Researcher: The target is CdiI, a ribonuclease toxin immunity protein from Ralstonia solanacearum, with this sequence: MKGALKMDLFDAGGFRNDLDRIVKSFFNSIYDQGRFVWALKLLVKKQGCVINEDYCLFPDVEGAADPSFHFEGVMFGGPDGEVIVSEDQYDEYLNLACERYIGLCPNDFRDVGEILKGKLV

The starting design is a 68-residue minibinder: GRKLTLEEKVEALKKNSKLSKKFFKIPVLGKGEQPITKEMQSLFLILIRVNKEYTEKYGFEEFVKLFQ

Predicted structure:
């Protein structure tokens, strides 16, 4: 049984810098593992997640007694490093990832749209 | 506040051993997916920081032994 040929969500040849690569690698991971919609439901609620070695986390000052765990913005991480982006950068990446996902998986257009309507600001 | 030392981070993982072992395979072995709730986030961050610091200092094999 042959699987379908699958493209990456973001082309590896197009990474602009380490930050761009780390963020896009997270989105590539949730896409490659067939978990894009699963992760999107969490991300729009600003709830973190991990898939394999890649993670996206949101600030939780109330739950983090150690100041070294406090941050502002949105954290993306993986085996090659960890970056924190602004909320505006996060929104731009999330929108771009959703646009790319719908292009590759148009049957999920309605599901993605409904999830995005519930996005926390 | 003050930063936790590596030994204090390791002790936090040991005190939460059930949850620490649950997380071990995802970020350390690179296999699986899981939401990170606010209750889990501090422990998750401790785990990835300990994995990095401990592996750099003592090697990956010694880090894995903490969960055996």
């Amino acid at each position: 049984m042959k699987g379908a040929l699958k493209m990456d969500l973001f082309d590896a040849g197009g990474f602009r810098n380490d930050l761009d690569r780390i963020v896009k690698s997270f989105f590539n991971s949730i896409y490659d593992q067939g978990r894009f919609v699963w992760a999107l439901k969490l991300l729009v609620k600003k709830q973190g997640c991990v898939i394999n070695e890649d993670y996206c986390l949101f600030p939780d000052v109330e739950g983090a007694a150690d100041p070294s765990f406090h941050f502002e913005g949105v954290m993306f991480g993986g085996p090659d490093g960890e970056v924190i982006v602004s909320e505006d950068q996060y929104d731009e990446y999330l929108n771009l990832a959703c646009e790319r996902y719908i292009g590759l998986c148009p049957n999920d257009f309605r599901d993605v749209g409904e999830i995005l309507k519930g996005k926390l600001v | 506040g003050r930063k936790l030392t590596l030994e204090e981070k390791v002790e936090a993982l040991k005190k939460n051993s059930k949850l620490s072992k649950k997380f071990f395979k995802i970020p350390v072995l690179g296999k699986g997916e899981q939401p990170i709730t606010k209750e889990m986030q501090s422990l998750f961050l401790i785990l990835i920081r300990v994995n990095k610091e401990y592996t750099e200092k003592y090697g990956f094999e010694e880090f894995v032994k903490l969960f055996q």

How does it sit on the target?

Modeller: All the structures and outcomes here are computed predictions, untested by experiment. The binder lays a short strand along the target, with G32, Q34 and I36 making backbone hydrogen bonds to target N52, V50 and G48. Binder E33 forms a salt bridge with target R35. The binder's third helix covers a largely hydrophobic surface formed by target V50, Y55, L57 and F69, while its N-terminal loop reaches target D66.

Researcher: The first trial combines Q41E and L45H in the third helix. What do they replace?

Modeller: Binder Q41 rests on target L57 and hydrogen-bonds to the backbone of F58, and binder L45 lies against target L57 and F69. The pair is computed to be strongly unfavorable, and no reliable bound arrangement emerges. Glutamate lacks glutamine's side-chain hydrogen-bond donor and brings negative charge near target D60, which may matter, but either mutation could be responsible.

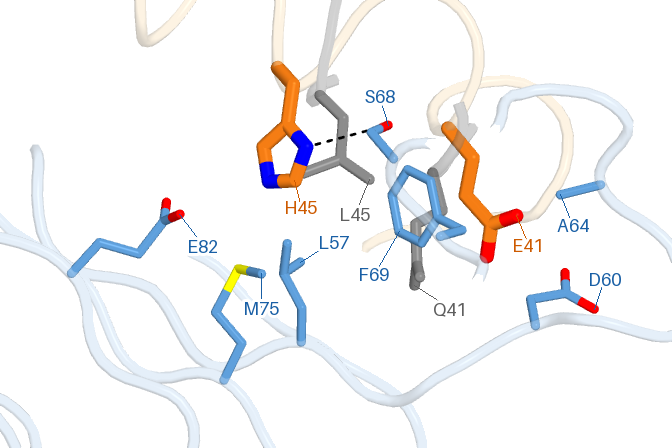
Binder Q41E and L45H near target L57, D60 and F69, with old side chains in gray, new ones in orange and target residues in blue. Each close-up shows one of several predicted models, with close polar atoms joined by dashes; some don't hold up in repeat predictions, and the text doesn't count them.

Researcher: What about Q41M with R49H?

Modeller: Besides the Q41 amide, this replaces binder R49, which forms a salt bridge with target E82. The combination is predicted to impair binding severely, leaving the binder's placement uncertain. Methionine cannot reproduce the amide's hydrogen bond, and histidine is shorter than arginine and mostly neutral, so both polar links may be lost.

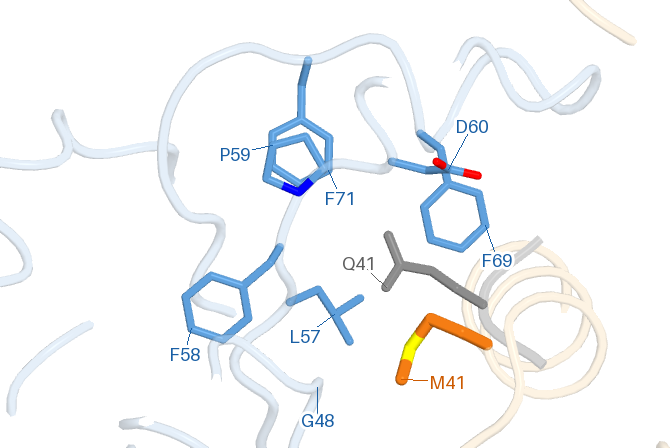
Binder Q41M beside target L57, F58 and D60.

Researcher: How does I36R fare on its own?

Modeller: Binder I36 pairs its backbone with target G48 and nestles against G48, C49, V50 and L57. Arginine here is computed to be highly unfavorable. There is no dependable pose to inspect, but a long, charged side chain probably suits this mostly nonpolar patch poorly.

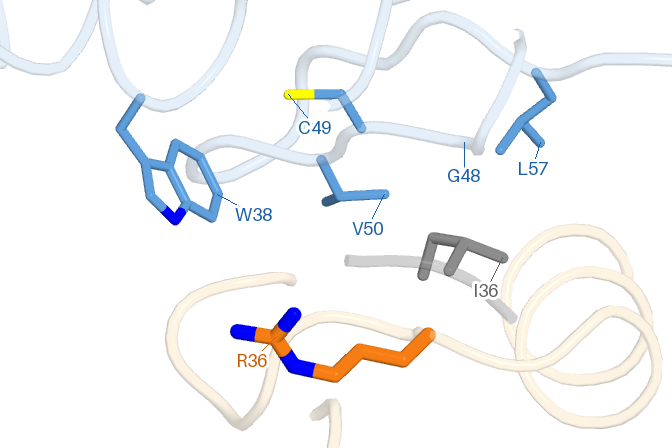
Binder I36R among target G48, C49, V50 and L57.

Researcher: And L45Q, which changes the leucine lying against target L57 and F69?

Modeller: It is predicted to improve binding, and it is carried forward in the best design so far. Q45 still touches both residues, although binder K38 leaves target D60 and binder I48 eases away from target Y55. These contacts don't explain the gain. Perhaps a slim, flexible side chain keeps the packing while its polar tip tolerates partial exposure to water.

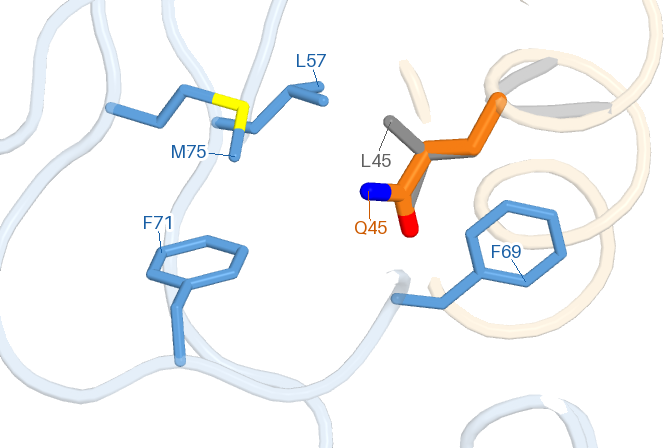
Binder L45Q with target L57, F69, F71 and M75.

Researcher: On that background, what do Q41Y and I48L do?

Modeller: Binder Q41 supplies the hydrogen bond to target F58, while binder I48 now only grazes target Y55. Together the mutations are computed to be very unfavorable, with no trustworthy placement of the binder. Tyrosine may be too bulky for the amide's site. Glutamate, methionine and tyrosine at 41 all accompany large setbacks, which suggests that Q41 matters, though each comes with a second mutation.

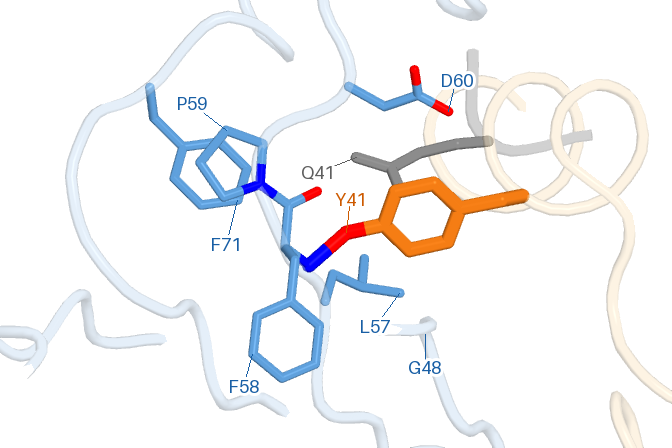
Binder Q41Y near target L57, F58, P59 and D60.

Researcher: What happens with Q45W?

Modeller: Replacing the glutamine that contacts target L57 and F69 is predicted to impair binding greatly. Tryptophan leaves L57 and lies against target D66, S68 and F69. Binder Q41 gains contact with target F69 and binder I48 with Y55, but binder L4 loses its hold on D66 and binder I46 loses F69. The large ring seems to displace its neighbors.

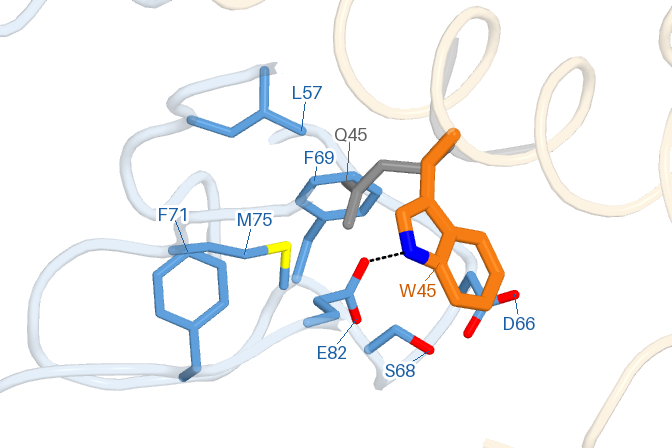
Binder Q45W with target L57, D66, S68 and F69.

Researcher: And Q45F, a smaller ring in place of the same glutamine?

Modeller: That is also computed to be strongly unfavorable, so Q45 stays. Phenylalanine keeps target L57 and F69 and reaches M75, and binder K38, S42 and I48 pick up contacts. Yet binder L4 again parts from target D66, and binder I46 from target F69. Both rings cost the same interactions, suggesting that bulk here disturbs how the binder seats. Extra contacts need not make a better interface.

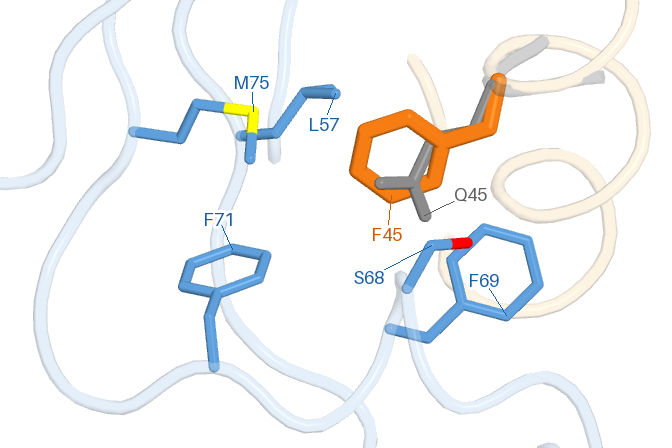
Binder Q45F with target L57, F69 and M75.

Researcher: The next trial puts K3Y and L4R in the N-terminal loop. What is there beforehand?

Modeller: Binder K3 brushes target D66 and P67, while binder L4 leans on D66 and hydrogen-bonds to it through its own backbone. The pair is predicted to impair binding. Neither new residue keeps a lasting contact, even though arginine could in principle pair with aspartate. Binder I26 also loses target V50, while binder K38 and I48 regain their starting contacts. Releasing the loop from D66 is a plausible cause.

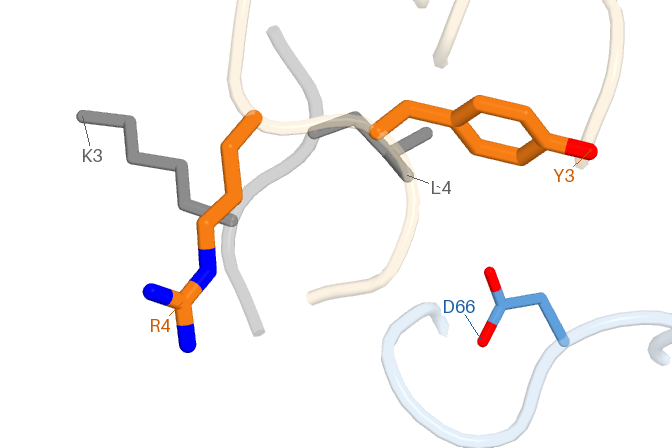
Binder K3Y and L4R with target D66, the old binder superimposed on the new pose.

Researcher: What about R2Y together with I36V?

Modeller: Binder R2 skims target A65, D66 and P67, and binder I36 fills the patch by target V50 and L57. This combination is computed to be unfavorable. Y2 just reaches target S68, and V36 retains all of isoleucine's partners. Binder K38 and I48 regain their contacts, but binder L4 loses its hydrogen bond to target D66. Either a disturbed loop or valine's looser fit could account for the result.

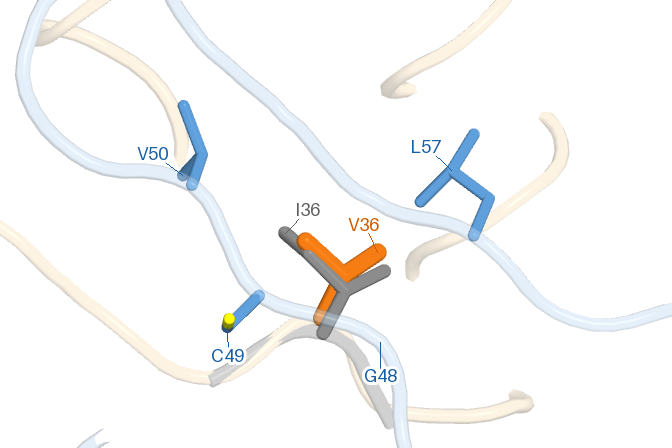
Binder I36V against target G48, C49, V50 and L57.

Researcher: And Q34M with F44Y?

Modeller: Binder Q34 pairs its backbone with target V50, and binder F44 sits on target V50, Y55 and L57. These mutations are predicted to impair binding. M34 keeps the pairing and adds packing against V50, Y44 keeps the same partners, and binder I48 returns to Y55, so the contacts offer no clear explanation. Burying tyrosine's hydroxyl might carry a cost, but its effect isn't isolated.

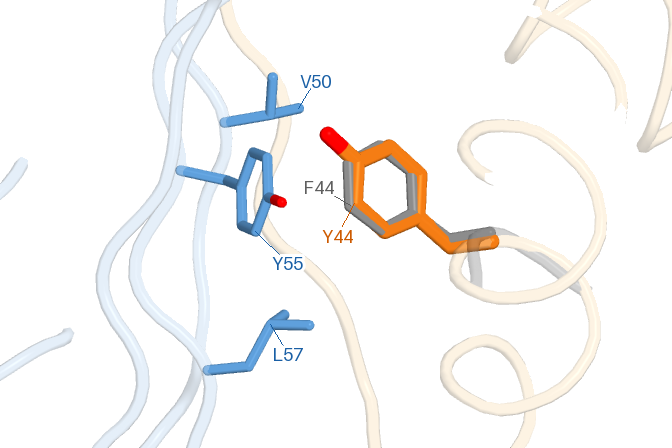
Binder F44Y over target V50, Y55 and L57.

Researcher: How do K3I and P27A compare with the best design so far?

Modeller: Both old residues are peripheral, with binder K3 lightly touching target D66 and P67, and binder P27 target N52 and E53. The pair is computed to be strongly favorable, and both mutations join L45Q in the best design so far. The new side chains make only glancing contacts themselves. However, binder I26 now packs against target I51 and forms a backbone hydrogen bond with E53. Binder I48 settles onto target Y55, while binder R49 gives up its salt bridge to E82. Removing proline's rigid ring may let the second helix bring its backbone up to the target.

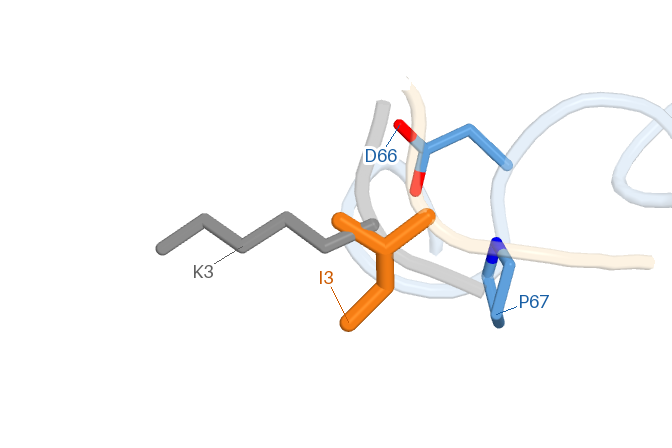
Binder K3I beside target D66 and P67.

Researcher: What does G1P do on this background?

Modeller: Binder G1 makes only faint contact with target A65 and P67. Proline is predicted to leave binding essentially unchanged and isn't kept. It merely grazes P67, so the tip of the chain probably contributes little.

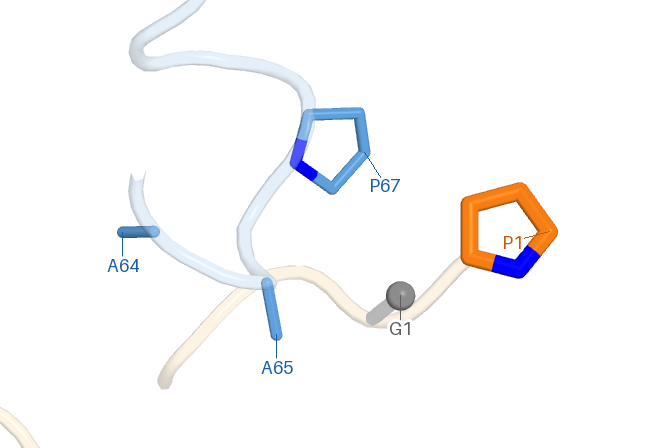
Binder G1P near target A64, A65 and P67.

Researcher: And I26Y?

Modeller: Binder I26 lies against target V50 and I51 and makes that backbone bond to E53. Tyrosine is computed to be highly unfavorable. It retains V50 but loses both I51 and the hydrogen bond. The larger ring probably holds the backbone away, showing how a side chain can govern a bond it takes no part in.

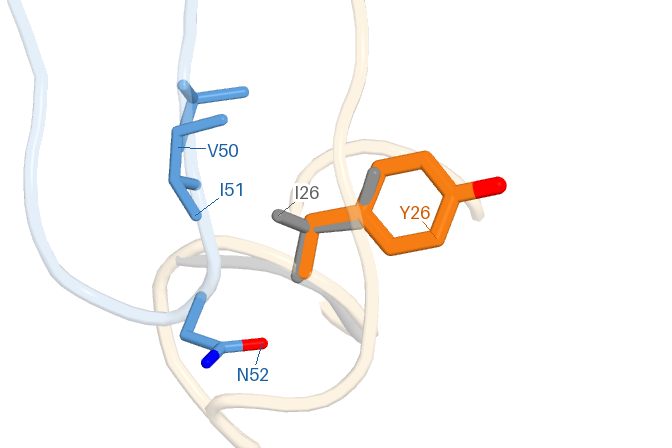
Binder I26Y with target V50, I51 and N52.

Researcher: What about I3K, which restores the original lysine?

Modeller: Binder I3 only brushes target D66 and P67. The reversal is computed to be about neutral, so I3 stays. Lysine rests against D66 with no evident benefit. Since this variant keeps the earlier gain without K3I, P27A is the likely source of that gain.

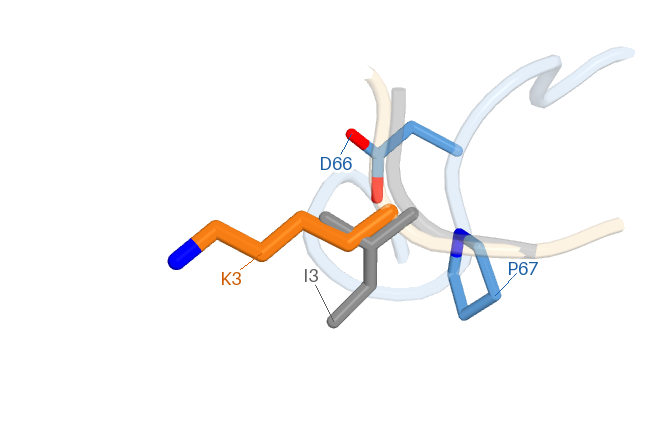
Binder I3K next to target D66 and P67.

Researcher: How do V28H and P35Q fare?

Modeller: Binder V28 has marginal contact with target E53, while binder P35 sits against target W38 and L42. The pair is predicted to impair binding. H28 remains marginal, and Q35 keeps L42 and hydrogen-bonds to target Q47 but loses W38. Binder I26 gains contact with target N52 yet loses its backbone bond to E53. The new interactions apparently fail to repay those losses, though the blame can't be assigned to one mutation.

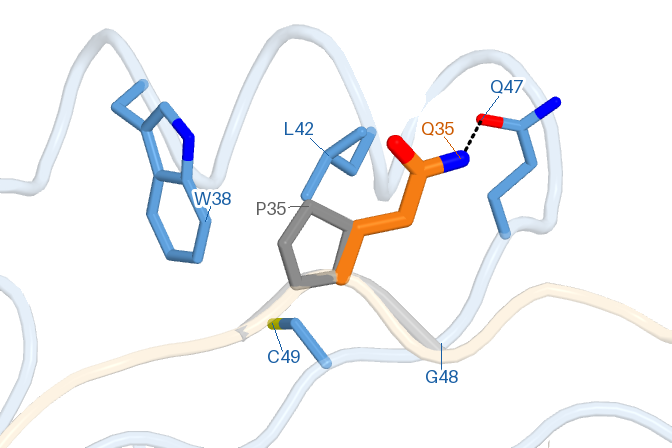
Binder P35Q with target W38, L42 and Q47.

Researcher: And F44N with I46M?

Modeller: Binder F44 covers target V50, Y55 and L57, and binder I46 touches target F69. This change is computed to be very unfavorable. M46 keeps F69, but N44 scarcely reaches V50 and L57, and binder I26 loses target I51 and its bond to E53. The likeliest cause is that a small polar residue cannot cover the hydrophobic surface, though I46M may contribute.

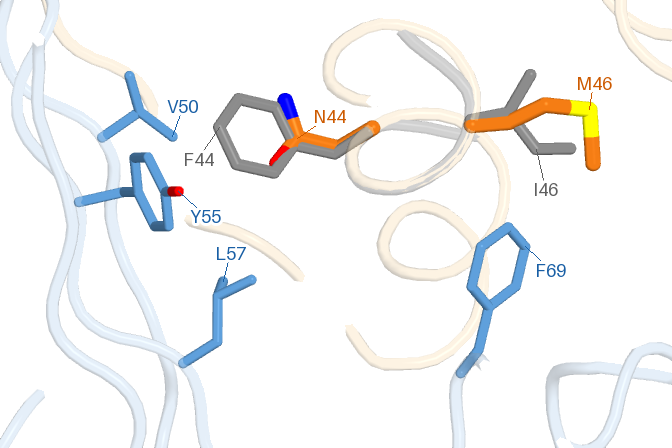
Binder F44N and I46M with target V50, Y55, L57 and F69.

Researcher: Which design comes out best overall?

Modeller: The one carrying K3I, P27A and L45Q, which together are predicted to improve binding greatly over the start. Its interface is modelled with confidence, and binder R49 now hydrogen-bonds to target S68 and lies against S68 and F69. Its sequence is: GRILTLEEKVEALKKNSKLSKKFFKIAVLGKGEQPITKEMQSLFQILIRVNKEYTEKYGFEEFVKLFQ

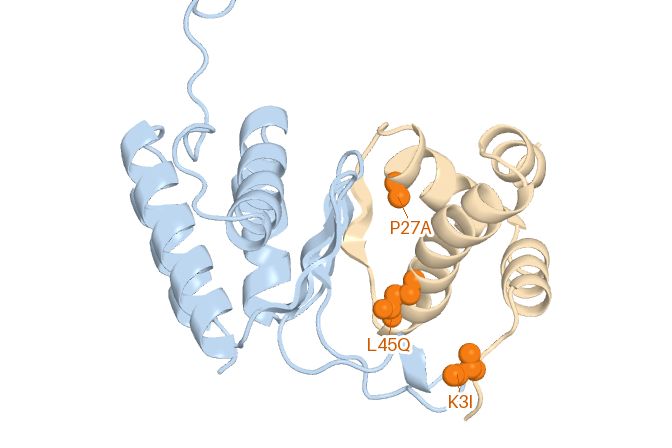
The whole final complex, with the target in pale blue, the binder in pale orange and the side chains changed by K3I, P27A and L45Q as orange spheres.

Researcher: So what does this target want from a binder?

Modeller: The predictions favor backbone pairing with target G48, V50, N52 and E53, supported by well-fitted nonpolar side chains. On the binder, that means isoleucine at 26 and 36, and alanine rather than proline at 27. Position 45 does best with a slim glutamine against target L57 and F69.

Paired mutations suggest, less firmly, keeping binder F44 over target V50, Y55 and L57, binder P35 against target W38, the binder's Q41 amide at the backbone of target F58, and binder L4 at target D66. Positions 1 and 3 tolerate the single substitutions tried. The predictions disfavor arginine at 36 and aromatic rings at 26 or 45, and they caution against gaining side-chain contacts at the expense of backbone hydrogen bonds.